Scientist: One arginine stands out at this site, sitting on a strand where both antibody chains meet it. It belongs to the target, a HypC/HybG/HupF family hydrogenase formation chaperone from the TACK group.

The target sequence is: MCWGVPGKVVKVEGYSAIVDFGGGSKREVLLVVDDVKEGDFVVVHAGAAIEKIGRDELEELMGYYVEMADDPETKERIKEVMKEWLER

The starting antibody Fv is: VH: QVQLQETGGGLVQPGGSMKISCVTSGFFHRFPGVSWVRQSPGKGLEWVAEIDFFLIMETTYYAPSVKGRFTVSRDDSQNMVYLQMNNLRAEDTGIYYCAQGGGGEYAFDYWGQGTTVTVSS VL: DIVLTQTPLTLPVSPGQRATISCRASQSLSDISSSSLNWYQQKPGQPPKLLVHAGSKLASGVPARFSGSGSGTDFTLTIHPVEPEDFATYYCQQSWYTPYTFGGGTKLEIK

The two are predicted to dock like this:
């Protein structure tokens, strides 16, 4: 079963948020977790933010995706996105 | 150096189909994604579609005006991005550019020269 | 969809003068750290060329006489001094979320 995909919350708008998935696009997702704020990291599954995660959990999850990637370009992109998110 | 070149435009009847291509050269990256942007005298510049990668998964996005009619795809082995356009309408007429952004800033740094699609009314 | 309204539609200026182009968004394009608003220049027969991204950051190789400013819903591209090669059409574009949208353009013309 695929893990949920991490994203960085750009803005919260009622029951939804605009989430940056690190690929040039932001998307609106439904919030099914409480107390989500701008700058938080969330795990998104099926168009919904299902979990709020901390910086250590983000690094672990992104590290797993680096290991799963088949090619050097994708690995480097994931590392670049993680660096940007953790450095702001 | 990234270079983008569109091909495949031409004249098509309303309701018809057409496939246009974006050939990249130089250092091809999956990231940032590649978008199709079209331009017409009546509507100016309009973002149409994007193909990108979200971590390890290929993702596609469409403007509402083309969703369900257009399909963007890529072939990394040939450094190609495609736009399949079905059920074409007069308002789809324009110059179609492929464009690729630089880094995580979501701006289009690299543009092709464009290919013209004309849907005759 | 986010609507971008540019003013003026046409801006006559003489070389050496200051040109100011406005872009107004139908909703905020800014978070705490940056704005998702870009500016492009386009000359006849050419694709658009990126000038400014993230509201105010100059793209590589763009002369310092170009500057972007503003936040929230109100953004400005300024050219000072205007040079002969700057006569072109200028577009703003939002990258806040899809569909990405462009302003209607401002044609900078020689006065």
């Amino acid at each position: 079963m695929c893990w949920g995909v991490p994203g960085k919350v750009v803005k919260v708008e009622g029951y939804s948020a605009i989430v940056d998935f690190g690929g040039g696009s932001k998307r609106e997702v439904l919030l099914v977790v409480d107390d989500v704020k701008e700058g938080d990291f969330v795990v998104v599954h099926a168009g919904a933010a299902i979990e709020k995660i901390g910086r250590d959990e983000l690094e672990e999850l992104m590290g797993y995706y680096v290991e799963m990637a088949d090619d050097p370009e994708t690995k480097e992109r994931i590392k670049e996105v993680m660096k940007e998110w953790l450095e702001r | 150096q990234v270079q983008l070149q569109e091909t495949g435009g031409g004249l098509v009847q309303p309701g018809g189909s057409m496939k246009i291509s974006c050939v990249t050269s130089g250092f091809f990256h999956r990231f940032p994604g590649v978008s199709w942007v079209r331009q017409s005298p009546g509507k100016g510049l309009e973002w149409v579609a994007e193909i990108d990668f979200f971590l390890i998964m290929e993702t596609t996005y469409y403007a509402p005006s083309v969703k369900g009619r257009f399909t963007v795809s890529r072939d990394d082995s040939q450094n190609m991005v495609y736009l399949q356009m079905n059920n074409l309408r007069a308002e789809d007429t324009g110059i179609y550019y492929c464009a690729q952004g630089g880094g995580g800033e979501y701006a289009f740094d690299y543009w092709g020269q464009g290919t013209t699609v004309t849907v005759s009314s | 969809d986010i609507v971008l309204t540019q003013t003026p539609l046409t801006l006559p200026v003489s070389p050496g003068q200051r040109a100011t182009i406005s872009c107004r968004a139908s909703q905020s394009l800014s978070d705490i750290s940056s704005s998702s608003l870009n500016w492009y220049q386009q000359k006849p027969g050419q694709p658009p060329k990126l000038l400014v991204h993230a509201g105010s950051k100059l793209a590589s190789g763009v002369p310092a006489r170009f500057s972007g400013s503003g936040s929230g819903t109100d953004f400005t591209l300024t050219i000072h001094p205007v040079e002969p090669e700057d006569f072109a059409t200028y577009y703003c574009q939002q990258s806040w979320y899809t569909p990405y949208t462009f302003g209607g353009g401002t044609k900078l013309e020689i006065k």

How do they fit together?

Colleague: All structures and binding outcomes here are computational estimates, with nothing measured. HC and LC mark the antibody's heavy and light chains, each numbered sequentially. That arginine, target R27, contacts HC Y61 and LC T98. CDR-H2 covers a largely hydrophobic patch, CDR-H1 meets a charged helix, and the LC loops lie against the target's strands.

Scientist: What happens with HC I56L and LC S95Y?

Colleague: The variant is predicted to bind more weakly. HC I56 in CDR-H2 rests against target Y65, M68 and A69, while LC S95 in CDR-L3 grazes target K26. Leucine's different branching or tyrosine's bulk may fit poorly, but no reliable pose emerges. The starting design remains our baseline.

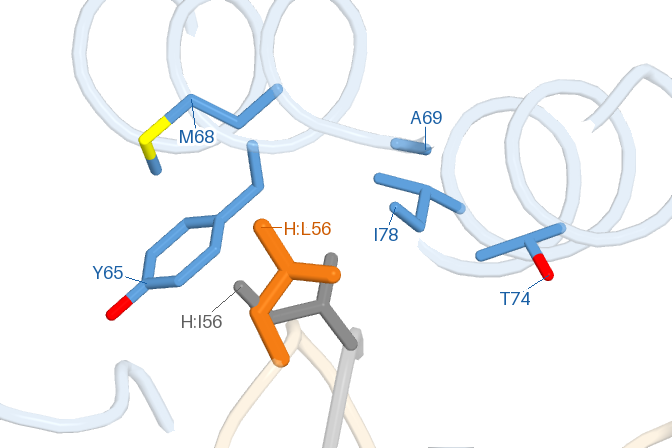
HC I56L is shown near target Y65, M68 and A69, with the old side chain gray, the new orange and target residues blue. Here and below, any dashes link polar atoms that lie close in one sampled model; the text goes by what most predictions agree on, which may be fewer bonds.

Scientist: And HC F54M with HC I56R?

Colleague: The modelled interface deteriorates. In the baseline, HC F54 of CDR-H2 lies against target V5 and F21. The new contacts are uncertain, but removing a ring and introducing a charge plausibly suits this nonpolar surface less well.

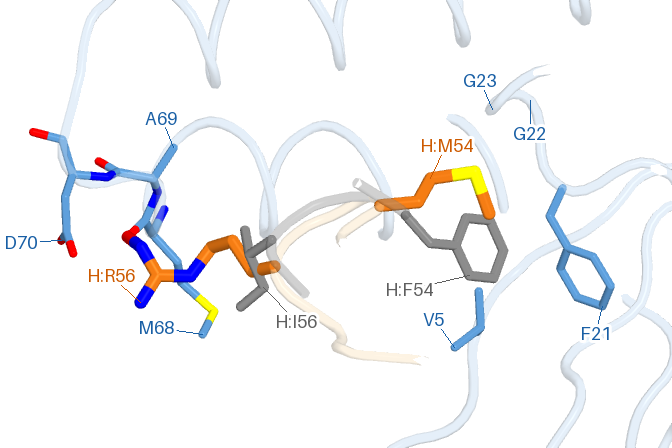
HC F54M and HC I56R appear with target V5, F21, M68 and A69.

Scientist: How about HC L55V with LC I32P?

Colleague: Together they are predicted to destabilize the complex. HC L55 nestles among target P6, M62, Y65 and I78, which the shorter valine may struggle to reach. LC I32 has no consistent contact here, though proline could reshape CDR-L1. Without a dependable pose, both explanations are inferences.

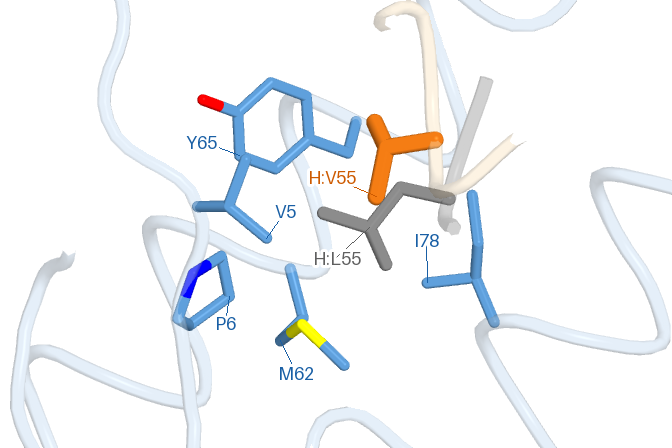
HC L55V is drawn among target P6, M62, Y65 and I78.

Scientist: What do HC F31Y and HC D52E do?

Colleague: Weaker binding is predicted. HC F31 in CDR-H1 leans on target E73, T74 and R77, and HC D52 in CDR-H2 just brushes target G23. Both side chains grow, so crowding is possible, but their new positions are unresolved.

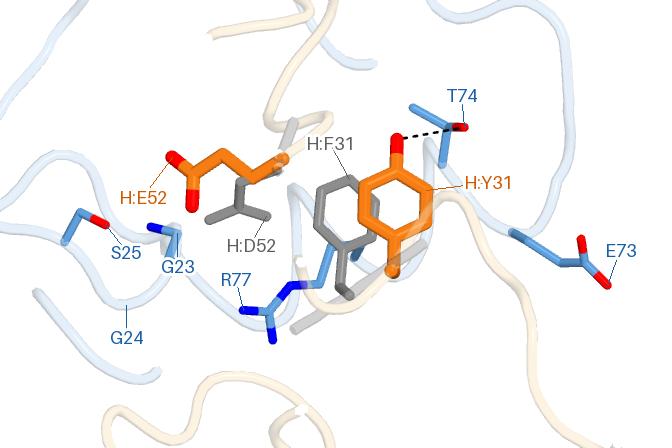
HC F31Y and HC D52E are shown with target G23, S25, E73 and R77.

Scientist: Suppose the substitutions are LC S28T and LC S95R?

Colleague: The modelled interface is worse than the baseline's. LC S28 in CDR-L1 skims target K11, as LC S95 does target K26. An arginine near that second lysine could be repelled, although the variant cannot be placed with confidence.

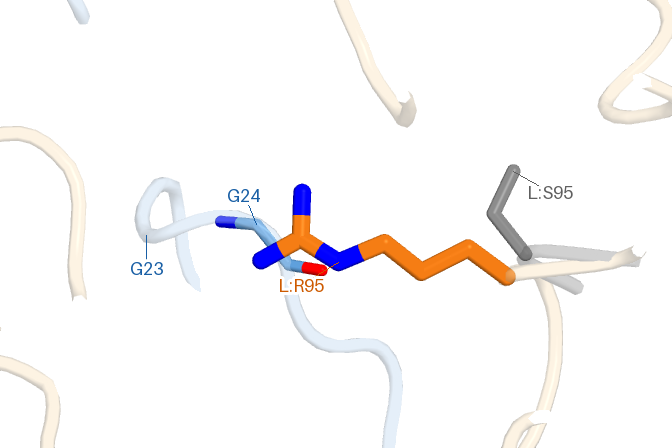
LC S95R is overlaid on the baseline pose near target G23 and G24.

Scientist: What if HC F31Y is paired with LC I32L?

Colleague: Predicted binding is about the same, so the baseline stays. Tyrosine at HC 31 still rests against target R77 but no longer against E73 or T74. LC position 32 goes from having no consistent contact to brushing target E38. The tyrosine seems tolerable here, which suggests that HC D52E contributes to the predicted loss in the earlier round.

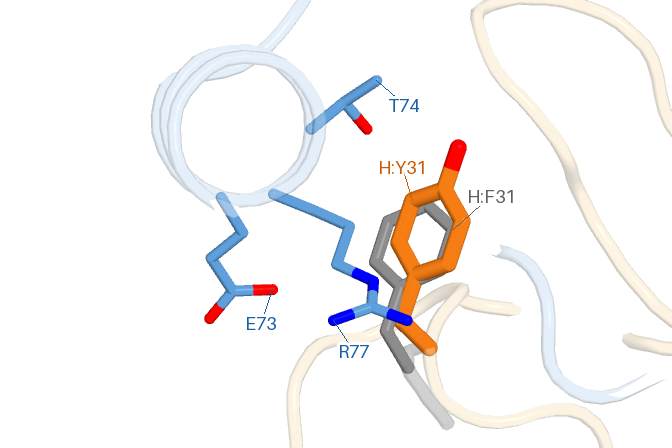
HC F31Y is pictured beside target E73, T74 and R77.

Scientist: What about HC R30H with HC I56V?

Colleague: This pair is predicted to bind more weakly. HC R30 in CDR-H1 forms a salt bridge with target D71 and hydrogen bonds to target T74 and the E73 backbone. Histidine is shorter and mostly neutral, and valine offers less packing surface than isoleucine. Either could matter, and no trustworthy pose separates them.

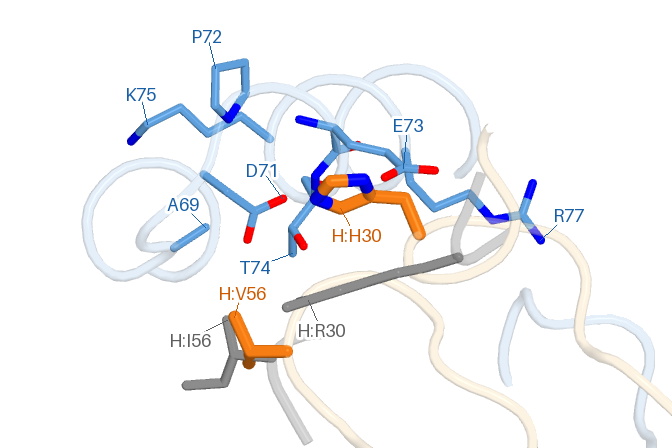
HC R30H and HC I56V are overlaid on the baseline pose near target A69, D71, E73 and T74.

Scientist: And HC H29D with HC M57N?

Colleague: They are predicted to destabilize the complex. HC H29 in CDR-H1 only grazes target E73, and HC M57 in CDR-H2 only grazes target V5. Aspartate might repel the glutamate and asparagine might suit the valine poorly, but the new arrangement is uncertain.

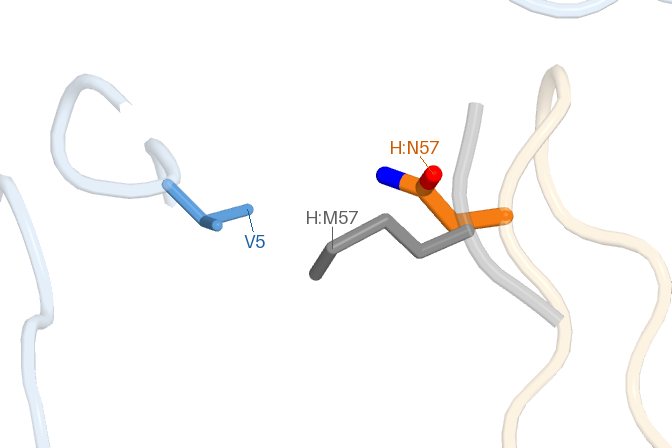
HC M57N is laid onto the baseline pose beside target V5.

Scientist: How does a round with HC E50A and LC D31Y go?

Colleague: The modelled interface deteriorates. HC E50 in CDR-H2 sits at the edge of target R27, and LC D31 in CDR-L1 touches target V10. No clear pose results, but removing acids near a basic surface may cost attraction.

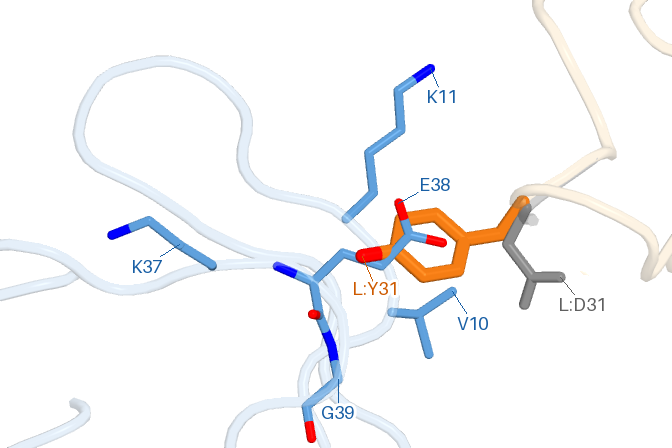
LC D31Y is overlaid on the baseline pose near target V10, K11 and E38.

Scientist: What follows from LC Q27R and LC T98W?

Colleague: Predicted binding weakens. LC T98 in CDR-L3 rests against target R27 and hydrogen bonds to it, whereas tryptophan is much larger and lacks the hydroxyl. LC Q27 in CDR-L1 has only a glancing contact with target E13. Where the replacements settle is unclear.

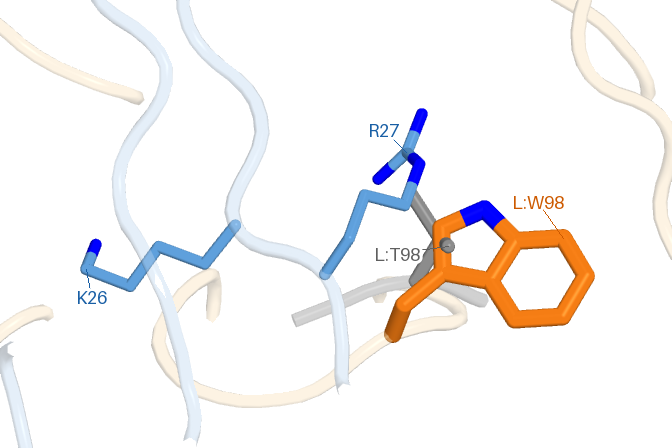
LC T98W is placed on the baseline pose beside target K26 and R27.

Scientist: And HC R30H together with HC F31H?

Colleague: That combination is predicted to destabilize the complex. It puts both the salt bridge to target D71 and the neighboring helix packing at risk, though there is no reliable pose to confirm either loss.

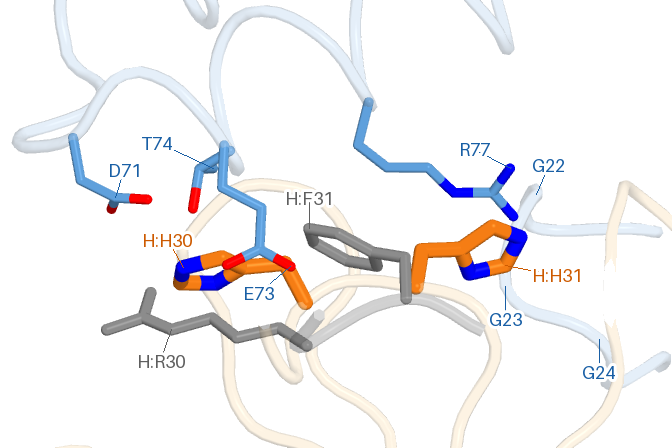
HC R30H and HC F31H are overlaid on the baseline pose near target D71, E73, T74 and R77.

Scientist: What about LC S34E and LC S36D?

Colleague: This variant is predicted to bind more tightly and becomes the baseline. In CDR-L1, LC S36 hardly reaches target K26, but the aspartate forms a salt bridge with it. LC position 34 has no consistent contact before or after. The bridge is the likelier explanation, although the substitutions are not tested apart.

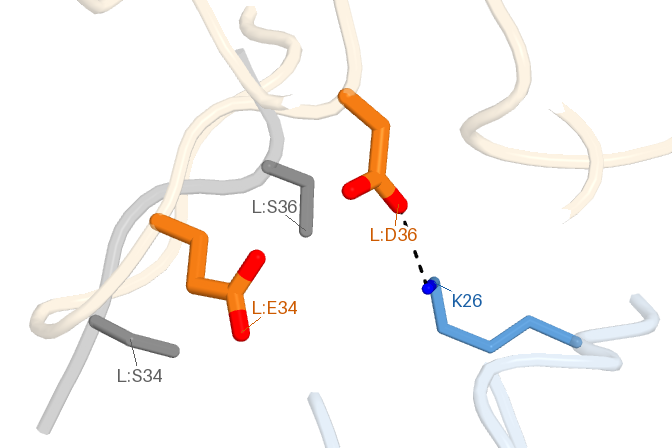
LC S34E and LC S36D are shown with target K26.

Scientist: From there, what do LC S33D and LC W96L do?

Colleague: The modelled interface improves, and both carry forward. LC S33 has no steady partner, whereas the aspartate bridges to target K8, despite lying near the like-charged target D20. In CDR-L3, LC position 96 trades tryptophan's contact with target K26 for leucine's with target I18. Elsewhere, LC S28 and LC S30 gain backbone hydrogen bonds with target K11, LC D31 gains packing against target V10, and HC Y106 loses contact with target S25. The pair may help CDR-L1 settle along the strand.

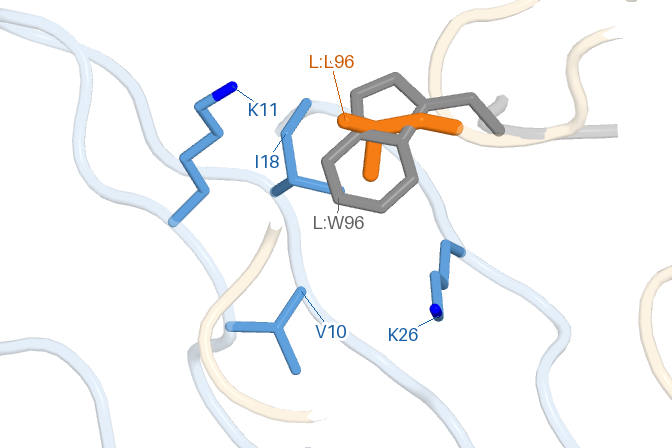
LC W96L appears with target V10, K11, I18 and K26.

Scientist: How do LC S28Q and LC I32N fare?

Colleague: Much weaker binding is predicted. In this baseline, LC S28 hydrogen bonds with target K11, while LC I32 pairs backbone to backbone with target V10 and lies against V10 and E38. A longer side chain at the first position and a polar one at the second may unseat the loop, but the resulting pose is uncertain.

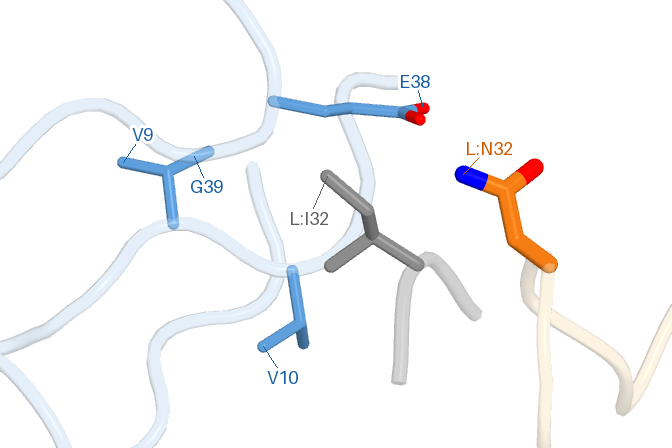
LC I32N is laid onto the baseline pose near target V10 and E38.

Scientist: And HC F28G with LC Y97F?

Colleague: The modelled interface deteriorates sharply, so the baseline stands. HC F28 in CDR-H1 presses against target E73, which glycine scarcely reaches. In CDR-L3, phenylalanine keeps LC Y97's contact with target I18 but loses its hydrogen bonds to target K11 and E13, along with the E13 packing. The missing ring, the missing hydroxyl or both could be responsible.

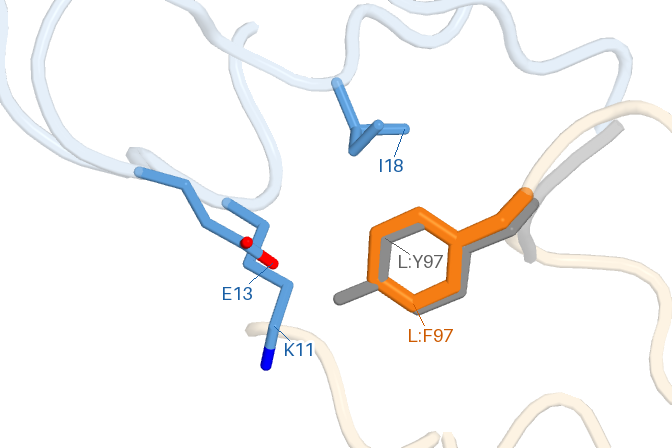
LC Y97F is drawn with target K11, E13 and I18.

Scientist: What happens with HC R30K and HC F54I?

Colleague: They are predicted to stabilize the complex, and both are kept. In this baseline, HC R30 holds only its bridge to target D71. Lysine retains it and recovers the hydrogen bonds to target E73 and T74, plus packing against E73. HC F54 touches target V5, F21, S25 and R27, while isoleucine keeps just F21, so its own contacts don't explain the gain. Meanwhile, HC F31 gains packing with target E73, HC Y106 regains target S25, and HC Y61 hydrogen bonds to target R27 as LC T98 loses its packing there. Neither substitution can take sole credit.

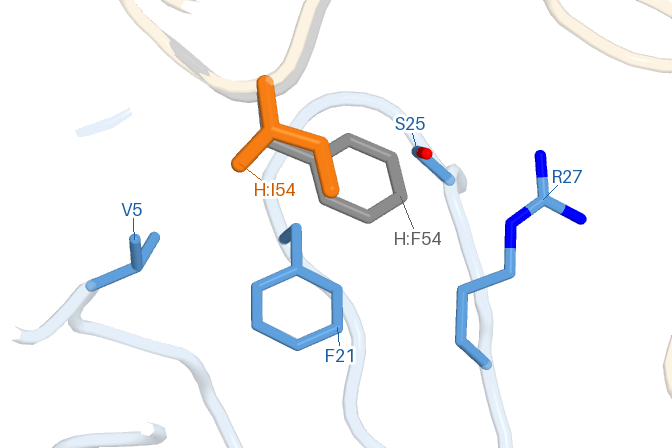
HC F54I is shown with target V5, F21, S25 and R27.

Scientist: Which design comes out best overall?

Colleague: The one carrying HC R30K and F54I with LC S33D, S34E, S36D and W96L. It is predicted to bind far more tightly than the start, with a confidently modelled interface.

Its sequence is: VH: QVQLQETGGGLVQPGGSMKISCVTSGFFHKFPGVSWVRQSPGKGLEWVAEIDFILIMETTYYAPSVKGRFTVSRDDSQNMVYLQMNNLRAEDTGIYYCAQGGGGEYAFDYWGQGTTVTVSS VL: DIVLTQTPLTLPVSPGQRATISCRASQSLSDIDESDLNWYQQKPGQPPKLLVHAGSKLASGVPARFSGSGSGTDFTLTIHPVEPEDFATYYCQQSLYTPYTFGGGTKLEIK

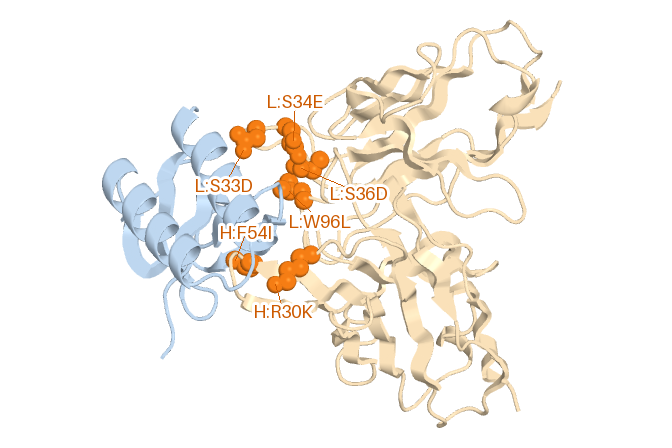
The whole final complex shows the target in pale blue and the binder in pale orange, with side chains that differ from the start as orange spheres.

Scientist: So what does this target want from a binder?

Colleague: The predictions favor acids facing its basic residues. In the final model, LC D31, E34 and D36 bridge to target K26, LC D33 to target K8 and R88, HC E50 to target R27, and HC E105 to target R77. They also favor a long, positive side chain at HC 30 for target D71, and phenylalanine or perhaps tyrosine at HC 31. Isoleucine, leucine and isoleucine at HC 54 to 56 suit the hydrophobic patch. Along the strands, the preference is for aliphatic residues at LC 32 and 96 and hydroxyl-bearing ones at LC 97 and 98.

Because every substitution comes paired, the warnings are tentative: avoid shortening or charging the hydrophobic CDR-H2 tip, putting histidine at HC 30, adding bulk at LC 95 or 98, removing the ring at HC 28, or disturbing the hydrogen bonds to target V10, K11 and E13.